User: The target is the Obg domain of the GTPase Obg from Mycolicibacterium paratuberculosis, and the design is an 84-residue minibinder.

Target sequence: PRFVDRVVIHARAGSGGNGCASVHREKFKPLGGPDGGNGGRGGSIVFVVDPQVHTLLDFHFHPHISAPSGKQGMGNNRDGAAGADLEVKVPDGTVVLDENGRLLADLVGAGTRFEAAAGGRGGLGNAALASRARKAPGFALLGEPGETRELTLELKTV

Starting binder: QRLIYRKGDPNFPLTNPGGEPEPGQVILNLPVEYMTLEEVVEYGIERVENVLDAMDEDDDEEIRERLELALEKLEEQLEEVRRQ

A model of the two together, with the target as the first chain:
Amino acid sequence: PRFVDRVVIHARAGSGGNGCASVHREKFKPLGGPDGGNGGRGGSIVFVVDPQVHTLLDFHFHPHISAPSGKQGMGNNRDGAAGADLEVKVPDGTVVLDENGRLLADLVGAGTRFEAAAGGRGGLGNAALASRARKAPGFALLGEPGETRELTLELKTV
Amino acid sequence: QRLIYRKGDPNFPLTNPGGEPEPGQVILNLPVEYMTLEEVVEYGIERVENVLDAMDEDDDEEIRERLELALEKLEEQLEEVRRQ
């Protein structure tokens, strides 16, 4: 029987930032209207095969990984910045299983990529919700949470 | 007993009380200085419905889907509030 290096990790993708519900404020001229921008999307967690990485050892010491969230939308139609994706290097031949032991990916070949957890959608600002018929929605949508995954990584060793 | 929400600056998320963030949650610009939770939820429903009613087949389907979910969650919250 072969040895199998196996580790359970907890991946948390970033959440989307909230949409902004701001309204342009003018003393004498209601020229503007809703000007809240969208929130940015959350960062995803992406496994990338790196031939220079030979073990799962770092995961044994650091089993919790997370990507940054997107930023909140702002007034003056400014969208929030997206959260950066977190690229996590894995050995060639790493197998990814879900919490039920089902195969999600068999990562073979340098540079092979696998999105392990998707970042959440950014919220919608009130500017995105406005229309000619409804110029002042009065609300915005919150950003959505990113995926949270429990994953098993396996690598056959000698 | 009664939660009072003030008109103005706060981003008071109108969500399930104590719940974790979920798709369909909204942030409201409240129209008056003081509102009870029931009044806030009813206002939220009205605002979301107004946007949905103004949409047609040419509008973004993703936005419609997200708003329909928001409405569903607000209506659930209204039932919960009125049960108390």

What does the site look like?

Advisor: It centres on the target strand Phe139 to Leu141, flanked by loops bearing Asn18, Arg121, Leu124, Arg134, Leu142 and Glu144, and a helix carrying Leu129. The binder lays its second strand alongside the target's and brings in two helices. All structures and binding effects here come from computation, not experiment.

User: For the first trial, does p.Asn50Asp + p.Leu69Glu push predicted affinity up or down?

Advisor: Down, so the starting design remains the baseline. Binder Asp50, in the first helix, adds a salt bridge to its contact with target Arg134. Glu69, in the second, pairs with target Arg121 but also approaches the negative Glu144. Binder Val51 loses target Pro137. These costs may outweigh the new charge pairs.

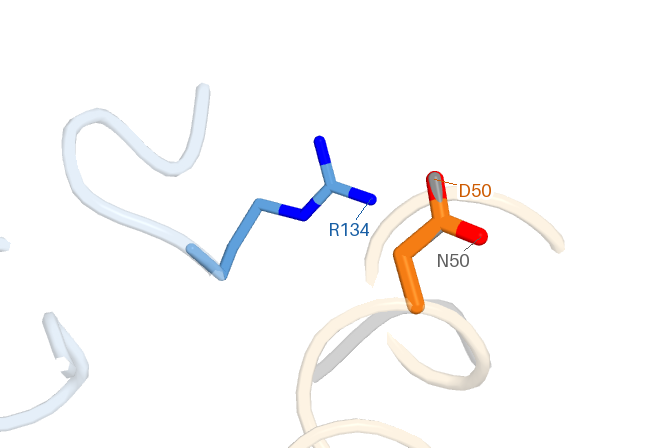
The p.Asn50Asp replacement beside target Arg134, with the old side chain gray, the new one orange and target residues blue. In every panel, a dashed line is a polar contact in that particular model; a bond that most other predictions lack is treated as absent in the text.

User: Is p.Asn29Asp + p.Ala54Trp + p.Arg66His likely to harm binding?

Advisor: Yes, likely very harmful, and it is dropped. No reliable complex emerges, so only the old contacts offer clues. Binder Asn29 hydrogen-bonds to the backbones of target Ala21 and Gly138, Ala54 rests against target Arg134, and Arg66 forms a salt bridge with target Glu144. Tryptophan may crowd the interface, and histidine lacks arginine's reach and dependable charge.

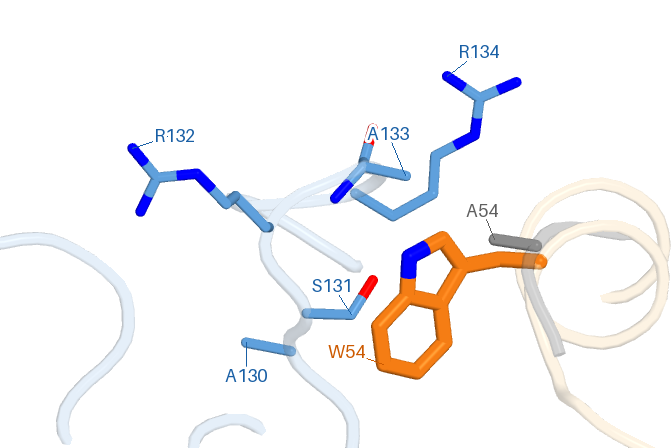
The p.Ala54Trp replacement, laid onto the baseline pose, near target Ala130 to Arg134.

User: What would you expect from p.Leu28Val + p.Asn50Glu?

Advisor: Expect weaker binding, so the baseline stands. Binder strand position 28 only grazes target Gly138 and Phe139 with either side chain. Glu50 gives up asparagine's contact with target Arg134 and forms no salt bridge, a possible cost, although binder Pro23 gains target Pro145.

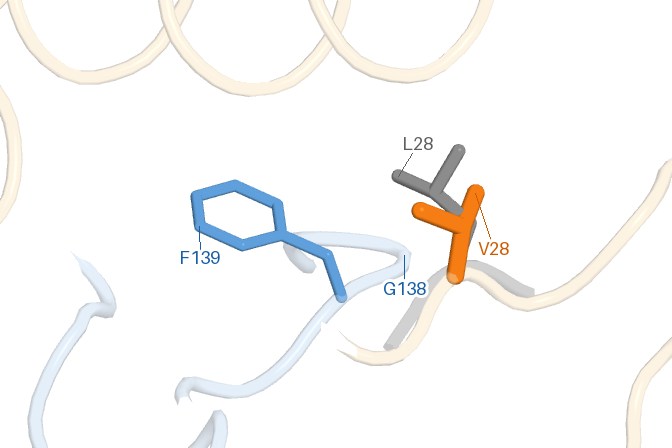
The p.Leu28Val replacement near target Gly138 and Phe139.

User: Would p.Pro21Arg + p.Arg47Gln tighten or loosen the modelled grip?

Advisor: Tighten it, making this the new baseline. Binder Pro21 only skims target Pro145, whereas the long, polar Arg21 hydrogen-bonds from its loop to target Asn18 and the Gly143 backbone. In the first helix, Gln47 keeps target Phe139 and trades arginine's backbone bonds to Ala136 and Pro137 for one to Gly138. It also removes positive charge near target Arg134. Either replacement could be responsible.

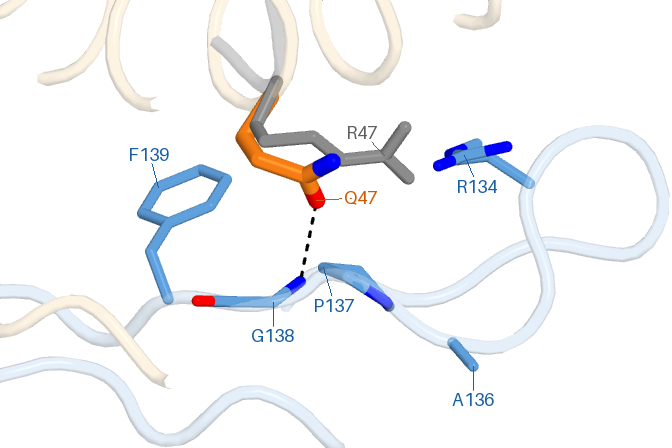
The p.Arg47Gln replacement with target Arg134 and Ala136 to Phe139.

User: Would p.Lys7Asn count as affinity-maturing in the predictions?

Advisor: Yes, predicted affinity rises, and Asn7 joins the baseline. Neither side chain at this binder loop position holds a lasting contact with the target, so the contacts do not explain the gain.

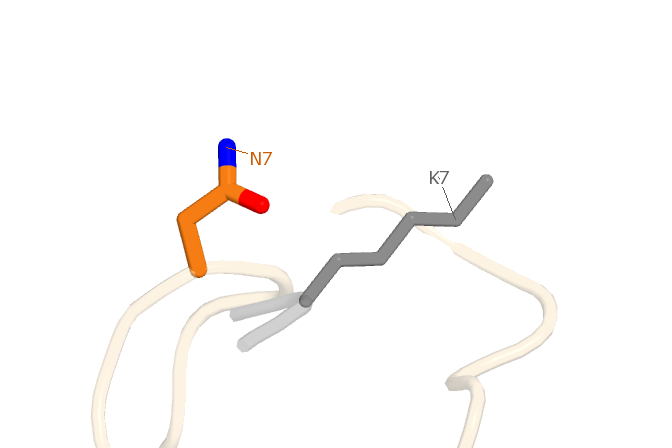
The p.Lys7Asn replacement, with no target residue near enough to draw.

User: Is the computed effect of p.Pro13Glu + p.Ile27Lys + p.Asn29Met positive, negative or null?

Advisor: Positive, and all three enter the baseline. Binder loop position 13, previously uninvolved, now hydrogen-bonds to target Asn18 and touches Leu142. Lys27 keeps isoleucine's strand pairing with target Ala140 and its contact with Leu142, exchanging contact with Asn18 for a hydrogen bond to the Gly19 backbone. Met29 gives up a hydrogen bond to target Ala21 but spreads its flexible, nonpolar side chain over Ala21, Ser22 and Val23. Binder Gln47 also gains a hydrogen bond to target Arg134, while some contacts elsewhere lapse. The credit cannot be divided.

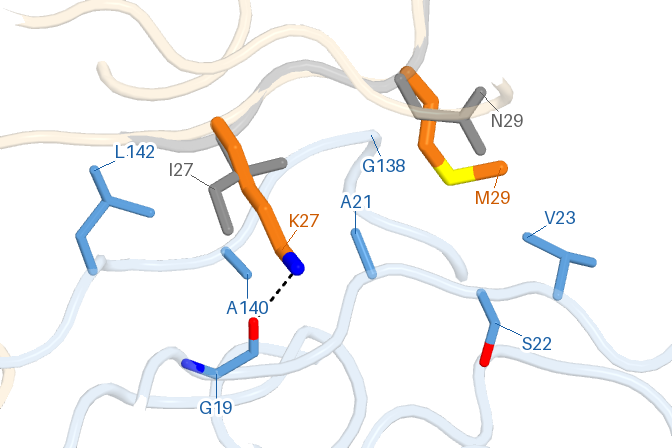
The p.Ile27Lys + p.Asn29Met replacements with target Gly19, Ala21 to Val23, Gly138, Ala140 and Leu142.

User: Does p.Glu22Tyr + p.Val26Thr + p.Leu28Ala move predicted affinity up or down?

Advisor: Far down, and it is discarded. The binder settles differently. Its strand loses Val26's contact with target Phe139, the light touches at positions 22 and 28 vanish, and binder Glu13 and Arg21 both release target Asn18. Polar threonine and small alanine may leave the strand too little nonpolar bulk to sit properly.

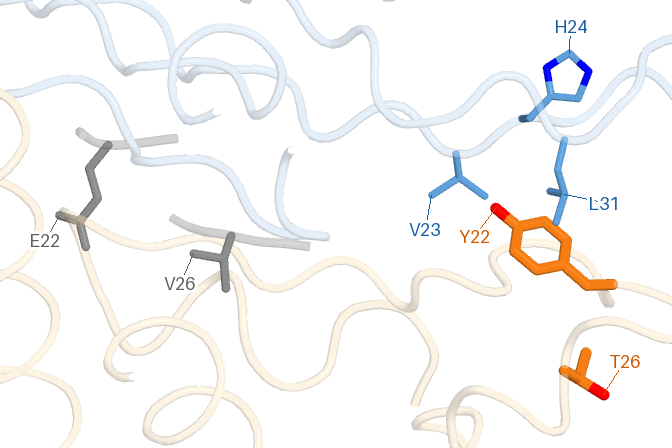
The p.Val26Thr + p.Glu22Tyr replacements, with the old binder laid onto the new pose, near target Val23, His24 and Leu31.

User: Is p.Asn11His + p.Leu28Arg likely to be harmful?

Advisor: Yes, severely so in the prediction, and the baseline holds. Binder loop position 11 goes from brushing target Ala21 to backbone pairing with Leu142, but the binder is repositioned and again lets go of target Asn18. Arg28 loses leucine's faint contact with target Gly138 and Phe139. Leu28 may support the binder's own fold, though no trial isolates it.

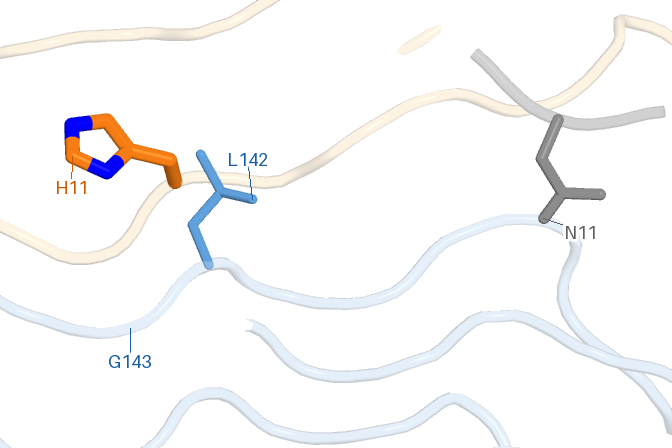
The p.Asn11His replacement, with the old binder laid onto the new pose, beside target Leu142 and Gly143.

User: What should I expect from p.Lys27Ala + p.Met29Asp + p.Gln47Arg?

Advisor: Expect much weaker binding, so nothing carries forward. Backbone pairing survives, but binder Ala27 cannot reach target Gly19 or Leu142, and Asp29 leaves Ala21 to Val23 uncovered. Arg47 keeps target Phe139 and bonds to the Ala136 backbone instead of Arg134 and Gly138. Binder Glu13 also loses target Asn18. Strand pairing alone seems insufficient.

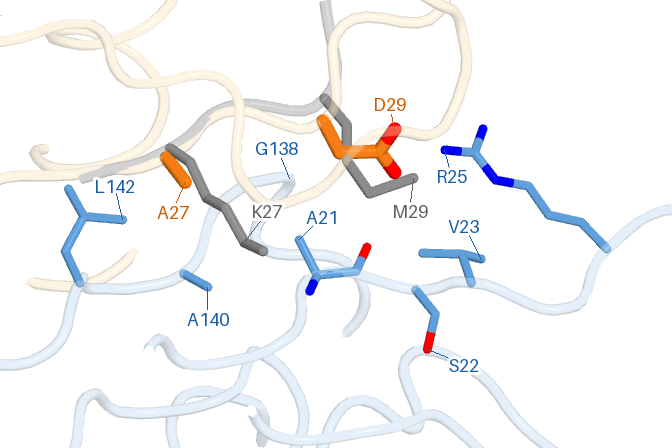
The p.Lys27Ala + p.Met29Asp replacements with target Ala21 to Val23, Arg25, Gly138, Ala140 and Leu142.

User: Would p.Ala54Ser + p.Glu62Asp + p.Arg66Glu tighten or loosen the predicted grip?

Advisor: Loosen it greatly, leaving the baseline unchanged. Binder position 54 stays marginal. In the second helix, the shorter Asp62 loses glutamate's salt bridge to target Arg121. Glu66 pairs with Arg121 instead, removing a repulsion, but forfeits arginine's links to target Glu144 and the Gly122 backbone. The original arrangement, engaging both target charges, appears to fit better.

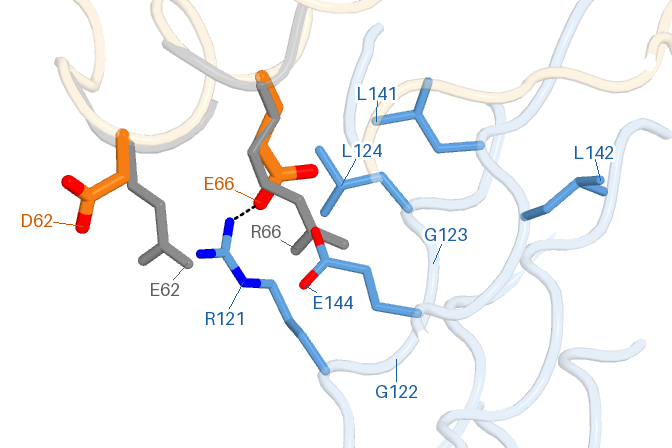
The p.Arg66Glu + p.Glu62Asp replacements with target Arg121 to Leu124, Leu141, Leu142 and Glu144.

User: Would p.Gln47Leu + p.Arg66Tyr be predicted to mature affinity?

Advisor: No, predicted affinity erodes sharply, and it is set aside. The model cannot place this binder with confidence. Leucine cannot make binder Gln47's side-chain hydrogen bonds, and tyrosine cannot reproduce Arg66's salt bridge to target Glu144. Either loss could matter.

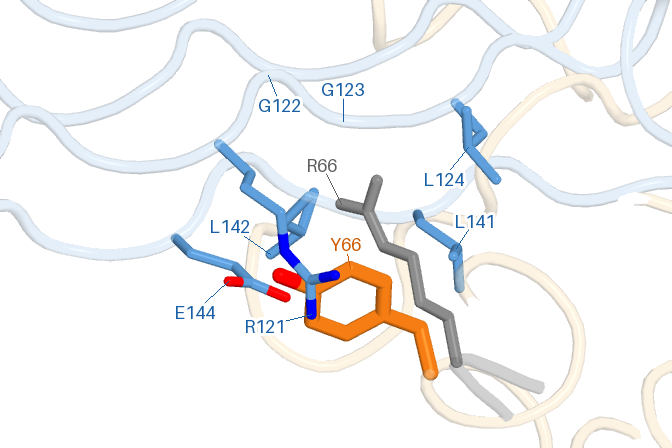
The p.Arg66Tyr replacement, laid onto the baseline pose, with target Arg121 to Leu124, Leu141, Leu142 and Glu144.

User: Is the modelled effect of p.Arg21Met positive, negative or null?

Advisor: Essentially null, so the baseline keeps Arg21. Methionine gives up hydrogen bonds to target Asn18 and Gly143 and contact with Leu142, lying instead against Ser15 and Gly143 to Pro145. That packing apparently compensates for the polar bonds.

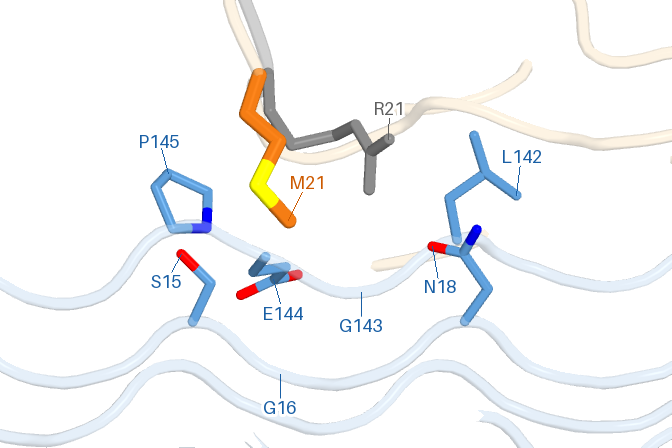
The p.Arg21Met replacement with target Ser15, Gly16, Asn18 and Leu142 to Pro145.

User: Which way does p.Gln47Glu push predicted affinity?

Advisor: Neither direction, it seems, and Gln47 stays. Binder Glu47 retains target Gly138 and Phe139 and turns the hydrogen bond to Arg134 into a salt bridge. The cost of drawing a charge out of water may cancel the added attraction.

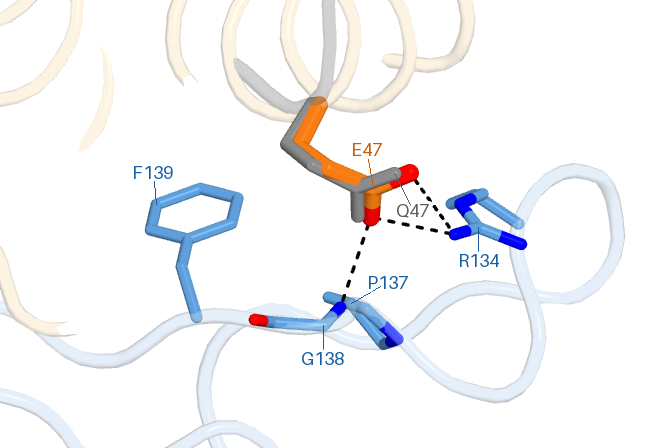
The p.Gln47Glu replacement with target Arg134 and Pro137 to Phe139.

User: Is p.Glu22Leu + p.Arg66Lys + p.Leu67Trp likely to hurt binding?

Advisor: Yes, likely by a wide margin, and it is not kept. No trustworthy binding arrangement is found. Binder Glu22 is peripheral, but Leu67 nestles among target Leu129, Phe139 and Leu141, where tryptophan may be too large. Lysine preserves Arg66's charge without its broad hydrogen-bonding group. These explanations remain untested individually.

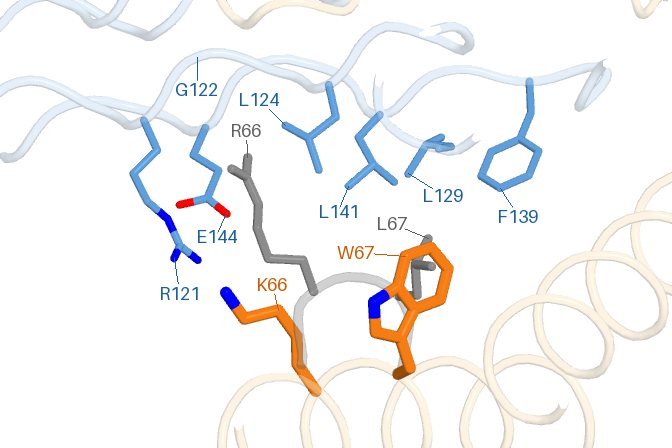
The p.Arg66Lys + p.Leu67Trp replacements, laid onto the baseline pose, with target Arg121, Leu124, Leu129, Phe139, Leu141 and Glu144.

User: What would you expect from p.Arg21Leu + p.Lys27Ile?

Advisor: Probably weaker binding, so the baseline remains. Binder Leu21 lies along target Leu142 to Pro145 without arginine's hydrogen bonds. Ile27 keeps the strand pairing but cannot bond to target Gly19, and binder Glu13 releases target Asn18. Since methionine is tolerated at 21, suspicion falls on losing Lys27, or on losing all these polar links together.

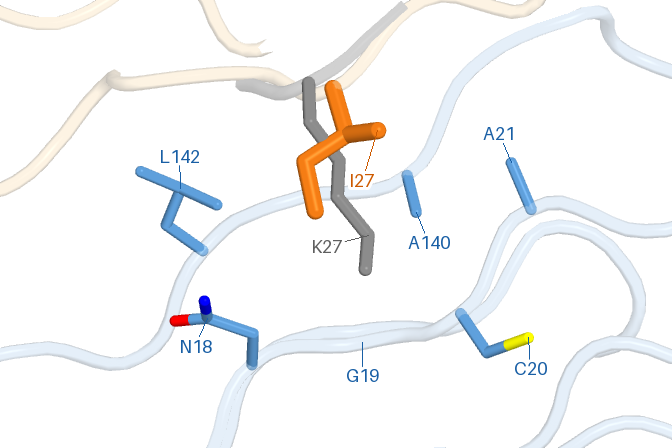
The p.Lys27Ile replacement with target Asn18 to Ala21, Ala140 and Leu142.

User: Would p.Val51Ile + p.Leu67Lys tighten or loosen the computed grip?

Advisor: Loosen it, so neither is adopted. Binder Ile51 touches target Pro137 and Phe139 just as valine does. Lys67 keeps target Leu129 and bonds to its backbone, but abandons Phe139 and Leu141. A charge in this nonpolar patch is the likelier cause.

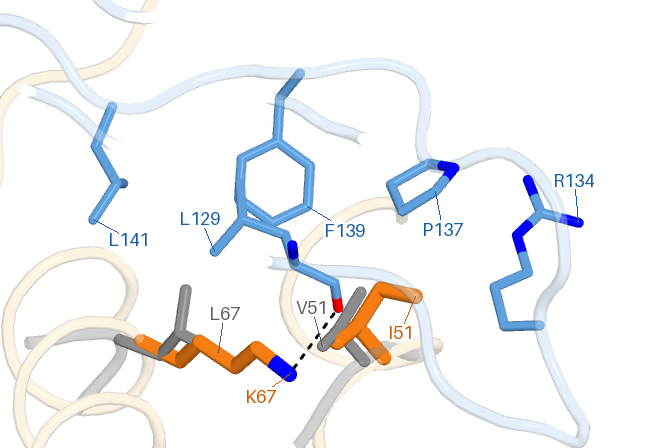
The p.Val51Ile + p.Leu67Lys replacements with target Leu129, Arg134, Pro137, Phe139 and Leu141.

User: Which design is best overall?

Advisor: The one carrying p.Lys7Asn + p.Pro13Glu + p.Pro21Arg + p.Ile27Lys + p.Asn29Met + p.Arg47Gln. It is predicted to bind far better than the start, with a confidently modelled interface.

Final binder: QRLIYRNGDPNFELTNPGGEREPGQVKLMLPVEYMTLEEVVEYGIEQVENVLDAMDEDDDEEIRERLELALEKLEEQLEEVRRQ

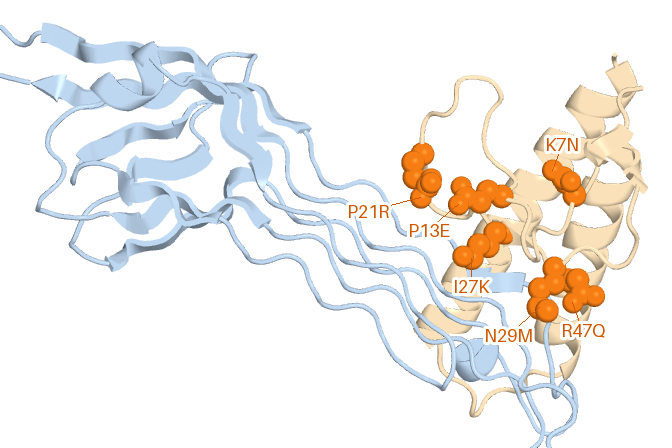
The whole final complex, with the target pale blue, the binder pale orange and side chains that differ from the start as orange spheres.

User: What does this target want from a binder?

Advisor: The predictions favor backbone pairing from binder positions 25, 27 and 29 to target Leu142, Ala140 and Gly138, supported by nonpolar side chains. Binder Val26, Val48, Val51 and Leu67 surround target Phe139, Ile63 meets target Leu124, and Met29 covers target Ala21 to Val23.

Around that core, they favor polar reach: binder Glu13 and Lys27 toward target Asn18 and Gly19, Gln47 or Glu47 toward target Arg134, and Glu62 and Arg66 toward target Arg121 and Glu144. Binder position 21 accepts arginine or methionine, and Asn7 is preferred for reasons the contacts leave unexplained.

They disfavor designs that replace binder Arg66 or Leu28, shorten positions 27 and 29, make position 50 acidic, or put bulk or charge at 67, though all those warnings come from combined replacements. An added salt bridge is no guarantee of better predicted binding.